User: How does this nanobody sit on its target, a bacterial GYD domain-containing protein?

Starting design: EVQLVESGGGLVQPGGSLTLSCAASGFTILMDSMAWYRQAPGKKRELVAYISFFGGTKYMDSVKGRFTISRDNAKNSVYLQMNSLRAEDTAVYYCAKVLGSAKDLGEDGADYWGQGTLVTVSS

Target: MKVVTIGSYSQAGLAALADATYEQRRAAMDELYSACGGKIIDYFFCDGDADFIAIAEVPSREVNKGMLNNALATGATVNLRSWYEIDLSAVTESQRKARDTFKPITE

Predicted complex (target, then binder):
């Protein structure tokens, strides 16, 4: 399943970042996701409310959450958030079903 | 200046144990993958153990179950616990800062190497 994760570096993480190149960080992230059964689709640093964005495939939400918890526990990153791919057709099917059968006030 | 300083090597009998330490200075290891390599006389340097910046580990087949790599980011240090030592483990052991990932772990896979610490396993 596809997932977008955004995050920021802690103060210690920013200090450690000073000696890094993009290629080194990308290779390390490729290893991490691959070791967990996933794959980086794209990874880039950004200017804004977050320091980086990772677009990836992961086997499950639980695998991704475990990866984020471990990353947070290192103290290098903070404010990690993920958005998971969802099946729009399944969502709209359920929405139509609710619209047609679930009317809690119009009795 | 980037430095990696290994210590804890020595002479030990077969079946014995040693703990190797690697102290990093001039950079923080917080976001670096780290490794231990070894080189016996007349042999190529070989990967022994690897630890990613997230804590994932890999070992060469001959040391699995006997050696444990660990890291302490607060002390800026990496360790190799070596148990059940054998004569074939005799080598100079090097701490290394890894260039990128485990896939780059050939002789040229590291950014920086320490001076090494000698481990001799003999009866």
């Amino acid at each position: 399943m596809k997932v977008v994760t955004i995050g920021s570096y802690s103060q210690a993480g920013l200090a450690a970042l000073a000696d890094a190149t993009y290629e080194q960080r990308r290779a390390a992230m490729d290893e991490l996701y691959s070791a967990c059964g996933g794959k980086i689709i794209d990874y880039f640093f950004c200017d804004g409310d977050a320091d980086f964005i990772a677009i990836a495939e992961v086997p499950s939400r639980e695998v991704n959450k475990g990866m984020l918890n471990n990353a947070l526990a290192t103290g290098a990153t903070v404010n990690l958030r993920s958005w998971y791919e969802i099946d729009l057709s399944a969502v709209t099917e359920s929405q139509r079903k609710a619209r047609d059968t679930f009317k809690p006030i119009t009795e | 200046e980037v430095q990696l300083v290994e210590s804890g090597g020595g002479l030990v009998q077969p079946g014995g144990s040693l703990t190797l330490s690697c102290a990093a200075s001039g950079f923080t290891i917080l976001m670096d993958s780290m490794a231990w390599y070894r080189q016996a006389p007349g042999k190529k340097r070989e990967l022994v153990a690897y630890i990613s910046f997230f804590g994932g580990t890999k070992y060469m087949d001959s040391v699995k179950g006997r050696f444990t790599i660990s890291r302490d980011n607060a002390k800026n240090s990496v360790y190799l616990q070596m148990n059940s030592l054998r004569a074939e483990d005799t080598a100079v052991y090097y701490c290394a800062k890894v260039l990128g990932s485990a896939k780059d772990l050939g002789e040229d896979g590291a950014d920086y190497w320490g001076q090494g610490t000698l481990v001799t396993v003999s009866s």

Expert: It meets a mostly helical surface. Numbering each chain sequentially, binder Thr28, Leu30 and Met31 in CDR1 cover a largely nonpolar patch around target Ala16 and Ala76. Phe54 in CDR2 rests against target Met29, Leu32 and Ala71, while binder Tyr50 and the CDR3 backbone hydrogen-bond to target Glu31. All structures and binding effects here are computed, not measured.

User: For the first round, predict the outcome of S101F on complex formation.

Expert: Complex formation is predicted to be disfavoured. Ser101 in CDR3 lies against target Ala27 and Glu31, whereas the phenylalanine variant has no reliable pose. The ring may be too bulky there.

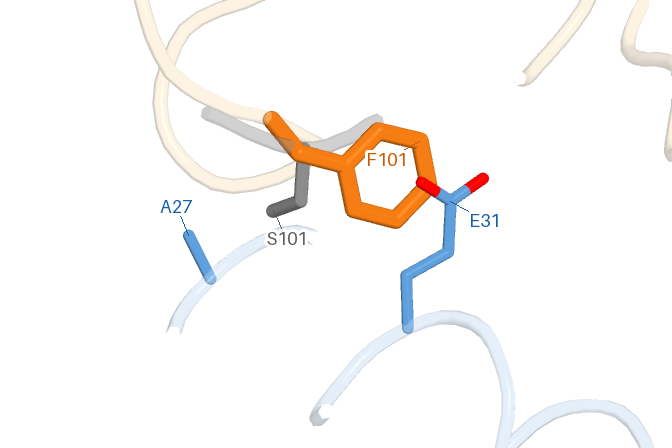
S101F with target Ala27 and Glu31, showing the old side chain in gray, the new in orange and target residues in blue. These views use one predicted model apiece and draw its polar contacts as dashes; the text counts only contacts that most of the models share.

User: What verdict would you give S101Y?

Expert: Unfavourable; predicted binding goes down. Tyrosine offers a hydroxyl, as serine does, but the complex is again uncertain, suggesting that aromatic rings fit poorly here.

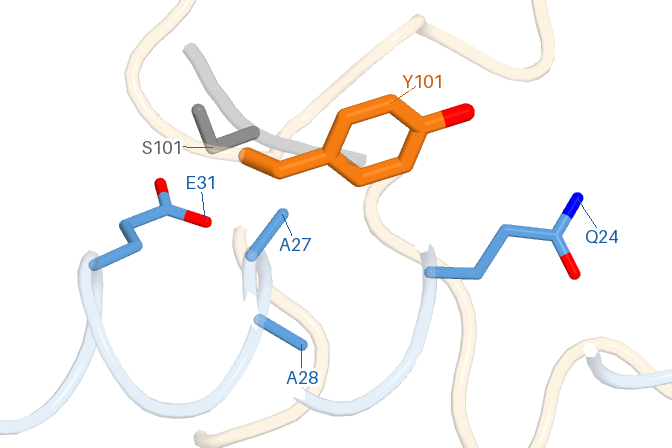
S101Y with target Gln24, Ala27, Ala28 and Glu31.

User: M31F with S101T: keep or toss?

Expert: Toss; predicted binding worsens. Binder Met31 nestles among target Tyr9, Ala16, Leu17, Arg25 and Ala76, where a rigid ring might not fit. With no dependable pose and Ser101 also changed, neither mutation can take the blame alone.

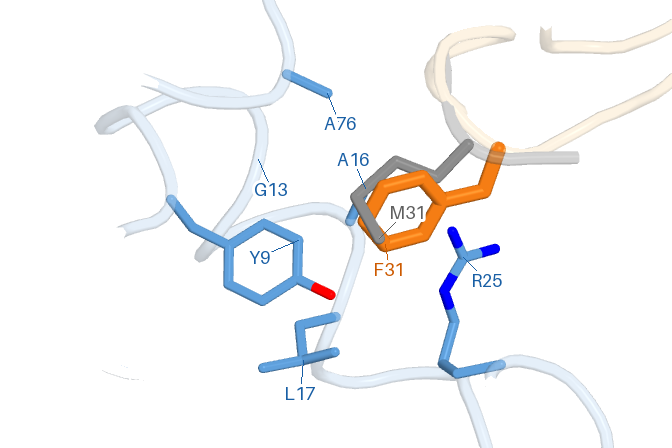
M31F with target Tyr9, Ala16, Leu17 and Arg25.

User: Rate A102M: helps, hurts, or neutral?

Expert: Neutral, as modelled. Ala102 in CDR3 makes a backbone hydrogen bond to target Glu31, which methionine only grazes. The contacts don't explain why that loss is tolerated.

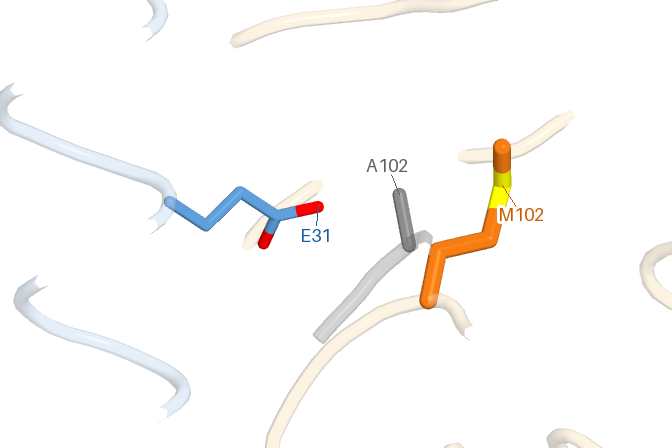
A102M with target Glu31.

User: Is the Y50F variant predicted to be the better binder?

Expert: No, predicted worse. Tyr50 in CDR2 loses the hydroxyl that bonds to target Glu31, and no convincing pose emerges. That bond may help position the nanobody.

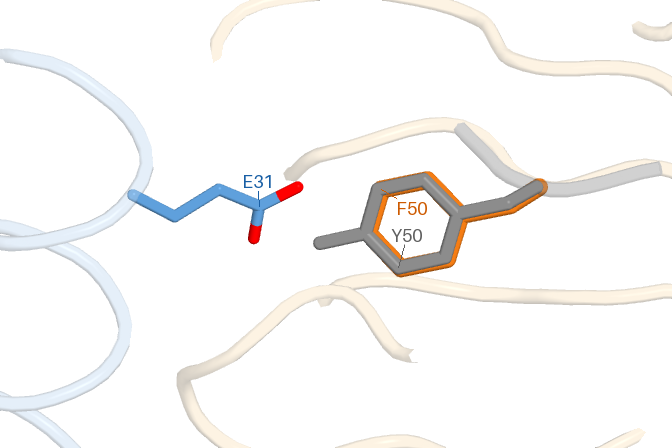
Y50F with target Glu31.

User: Predict the outcome of I29F with A102P.

Expert: Binding is predicted to be disfavoured, with no trustworthy pose. Ile29 in CDR1 has no stable target contact, while proline removes the backbone NH that binder Ala102 probably offers target Glu31. Either mutation could be responsible.

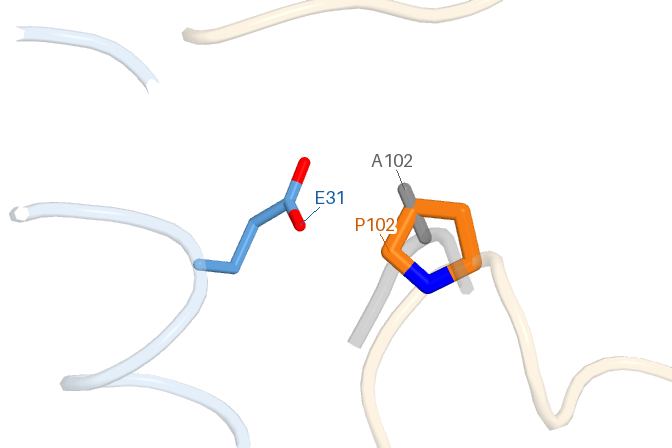
A102P with target Glu31.

User: Your verdict on T28S?

Expert: Neutral; predicted binding is flat. Binder Thr28 touches target Ala16, and serine, a methyl group smaller, makes no lasting contact. That interaction seems dispensable.

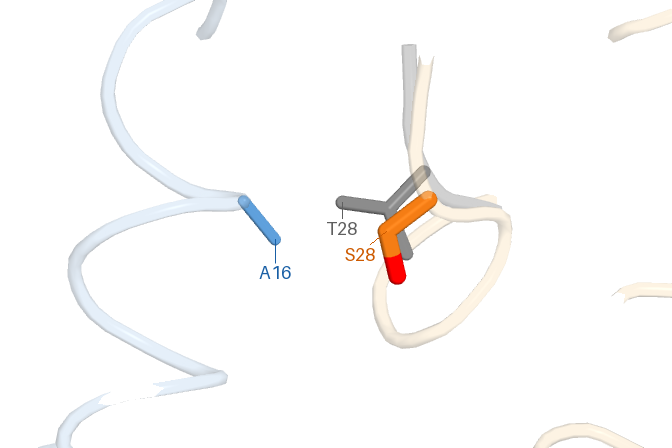
T28S with target Ala16.

User: S33D: keep or toss?

Expert: Toss; binding is expected to worsen. Ser33 in CDR1 brushes target Glu31, and aspartate leaves the pose unresolved, perhaps because the negative charges repel. The starting design remains the running best.

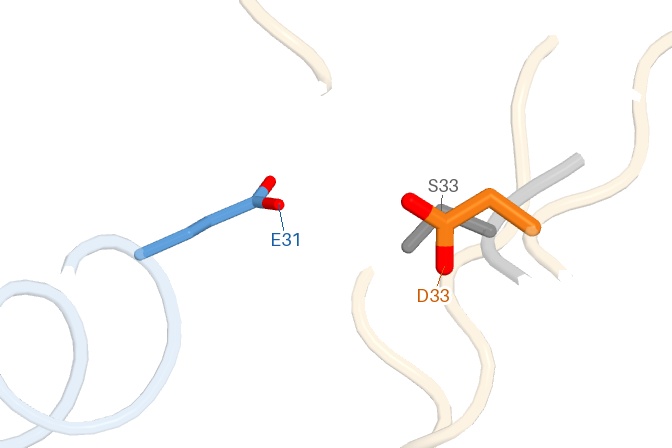
S33D with target Glu31.

User: Does G100L help, hurt, or do neither?

Expert: It helps predicted binding and becomes the running best. Gly100 in CDR3 only skims the target helix, whereas leucine settles against its Gln24 and Ala27, plausibly filling empty space. CDR2 shifts too: Phe53 leaves target Arg25, and Phe54 trades target Met29 and Ala71 for Glu31.

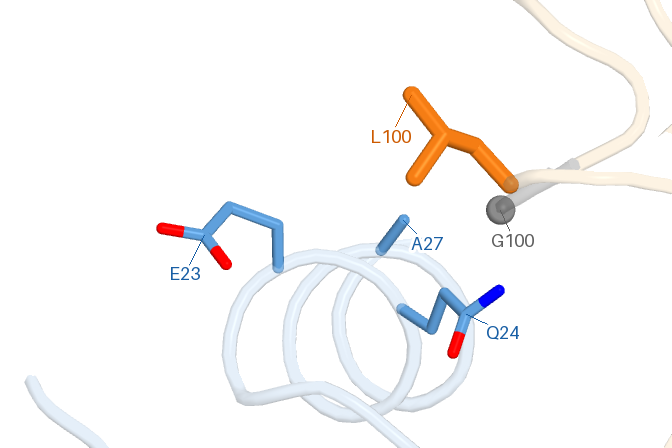
G100L with target Glu23, Gln24 and Ala27.

User: Is the variant adding M31L and F53Q predicted to be the better binder?

Expert: Yes, predicted far better, so both carry forward. Binder Leu31 keeps methionine's contacts except target Ala76, including the backbone hydrogen bond to Arg25. Where binder Phe53 leans on target Ala28, glutamine hydrogen-bonds to Arg25, and a polar amide probably suits that charged neighbour. Binder Phe54 also exchanges target Glu31 for Ala28 and Ala71. This round cannot divide the credit between the mutations.

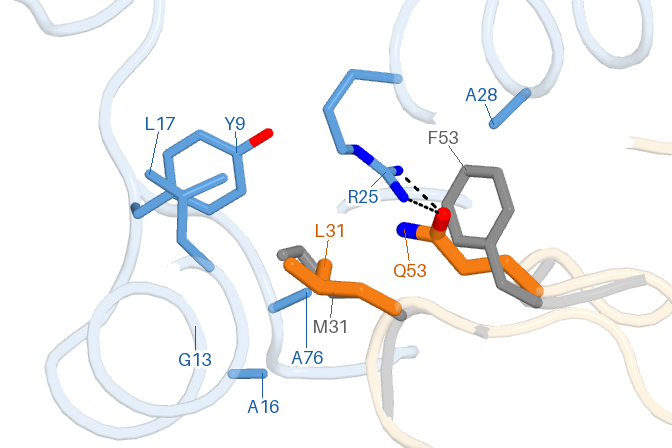
M31L and F53Q with target Tyr9, Ala16, Leu17, Arg25 and Ala28.

User: Predict the effect of G56L on complex formation.

Expert: Complex formation is predicted to be favoured, and G56L joins the running best. Gly56 in CDR2 has no consistent partner, but leucine reaches target Glu31 and Ala35, likely burying more of the helix's nonpolar surface.

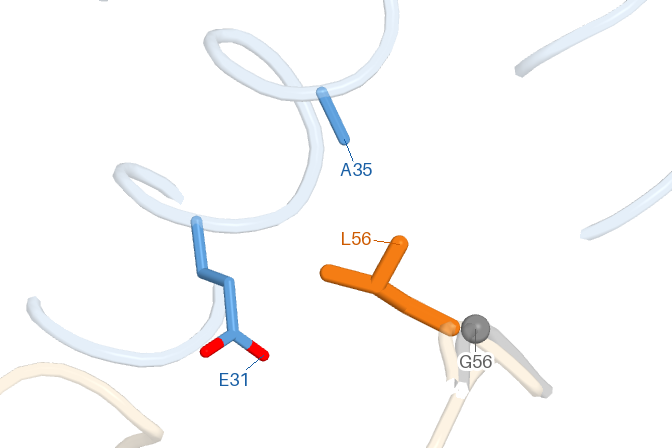
G56L with target Glu31 and Ala35.

User: What is the verdict on S52K?

Expert: Strongly unfavourable; predicted binding drops sharply. Ser52 in CDR2 hardly reaches target Glu31, while lysine forms a salt bridge with it. However, binder Tyr50 loses its hydrogen bond and packing there, and binder Phe54 loses target Met29. The new charge pair appears to displace more valuable interactions.

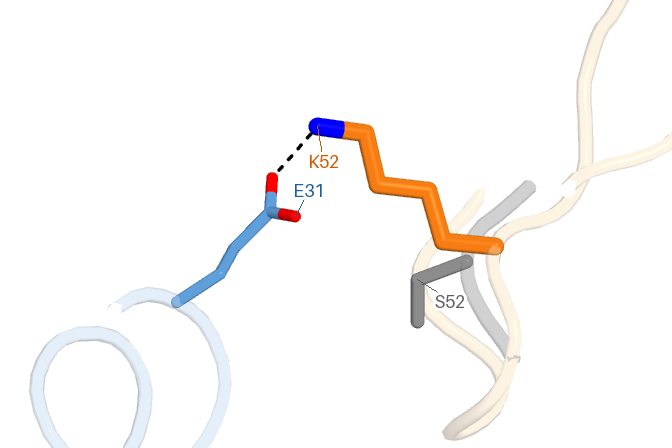
S52K with target Glu31.

User: Y50F on this running best: keep or toss?

Expert: Toss; modelled binding worsens again. The ring still meets target Glu31 but cannot hydrogen-bond, which points to the hydroxyl's importance. Binder Leu100 and Ser101 also lose target Ala27 and Glu31, respectively.

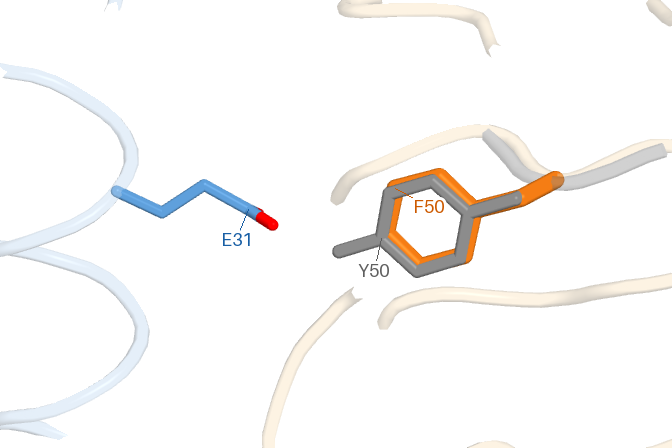
Y50F beside target Glu31.

User: How would you rate L30F?

Expert: It hurts predicted binding. Binder Leu30 sits against target Ala12 and Ala76, and phenylalanine keeps both while adding Gly75. The contacts alone don't account for the decline.

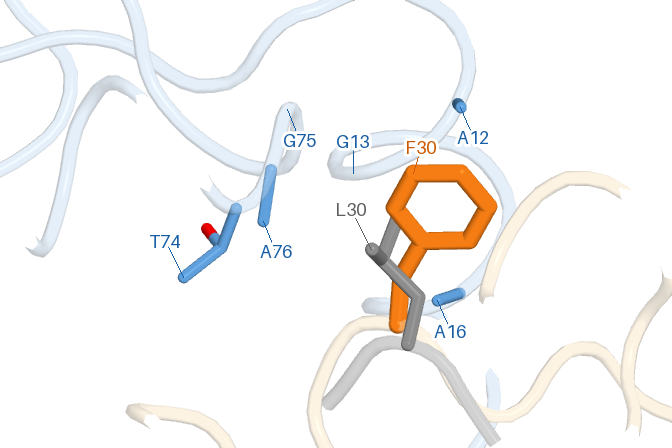
L30F with target Ala12, Gly75 and Ala76.

User: Is L30N predicted to bind better?

Expert: No, predicted worse. Leucine's packing gives way to glancing contact with target Ala12, Ala16 and Ala76, whose methyl groups offer an amide little. Alongside the previous round, this suggests that both leucine's shape and its nonpolar character matter.

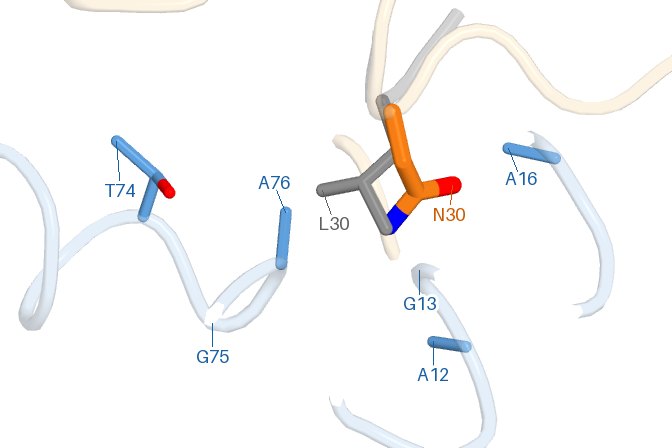
L30N with target Ala12, Ala16 and Ala76.

User: Predict the outcome of L31M with Q53F.

Expert: Complex formation is predicted to be disfavoured by this return to the original pair. Binder Met31 adds target Gly13 and Ala76, but binder Phe53 gives up the hydrogen bond to target Arg25 for contact with Ala28. Binder Phe54 also loses target Met29 and Ala71. This supports the leucine and glutamine pair without isolating either.

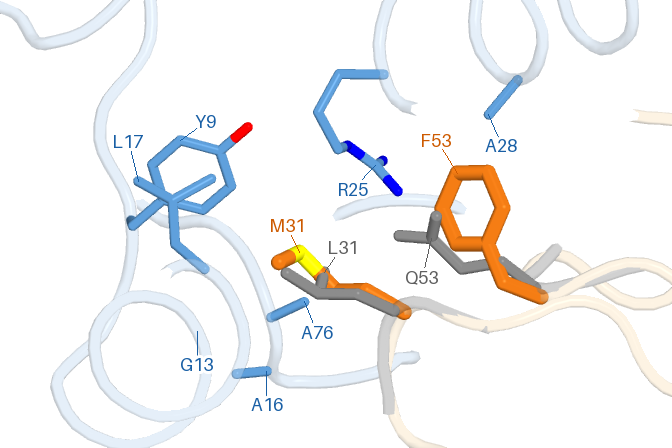
L31M and Q53F with target Gly13, Arg25, Ala28 and Ala76.

User: What verdict would you give S101R?

Expert: Unfavourable; computed binding goes down. Arginine retains serine's contact with target Ala27 and swaps Glu31 for a salt bridge to Asp30. Meanwhile, binder Leu100 loses target Glu23 and Ala27, so bulk here may unsettle the neighbouring packing.

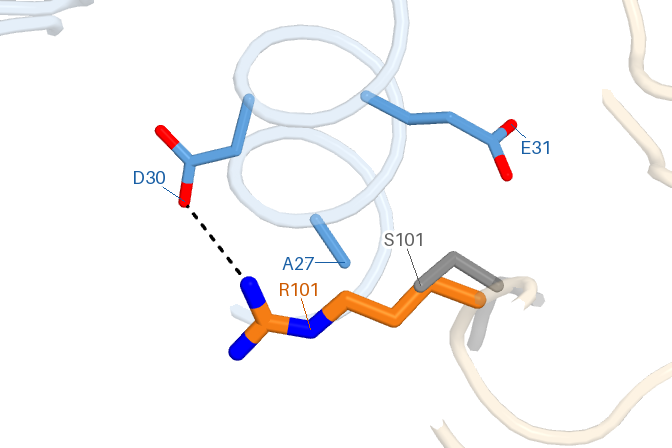
S101R with target Ala27, Asp30 and Glu31.

User: Which design is best overall, and what does this target want?

Expert: The best carries M31L, F53Q, G56L and G100L. It is predicted to bind far better than the start, with a confidently modelled interface.

Final design: EVQLVESGGGLVQPGGSLTLSCAASGFTILLDSMAWYRQAPGKKRELVAYISQFGLTKYMDSVKGRFTISRDNAKNSVYLQMNSLRAEDTAVYYCAKVLLSAKDLGEDGADYWGQGTLVTVSS

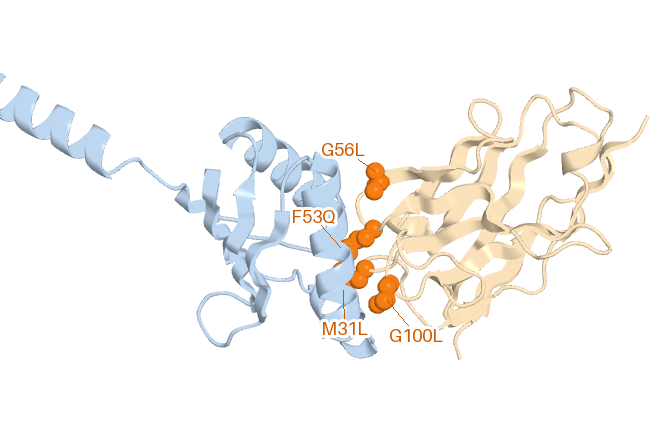
The final complex, with the target pale blue, the binder pale orange and side chains that differ from the start as orange spheres.

The predictions favour leucine-sized nonpolar side chains on this alanine-rich surface: binder Leu30 against target Ala12 and Ala76, binder Leu56 against target Glu31 and Ala35, and binder Leu100 along target Glu23, Gln24 and Ala27. They favour binder Leu31 and Gln53 as a pair, the former among target Tyr9, Ala16 and Leu17, the latter hydrogen-bonded to target Arg25. Binder Phe54, never varied, covers target Met29, Leu32 and Ala71.

Around target Glu31, they favour keeping the binder's Tyr50 hydroxyl and its small serines at 33, 52 and 101. They argue against bulk at binder position 101, an acid at 33, an aromatic or polar replacement at 30, and salt bridges gained at the expense of existing hydrogen bonds and packing.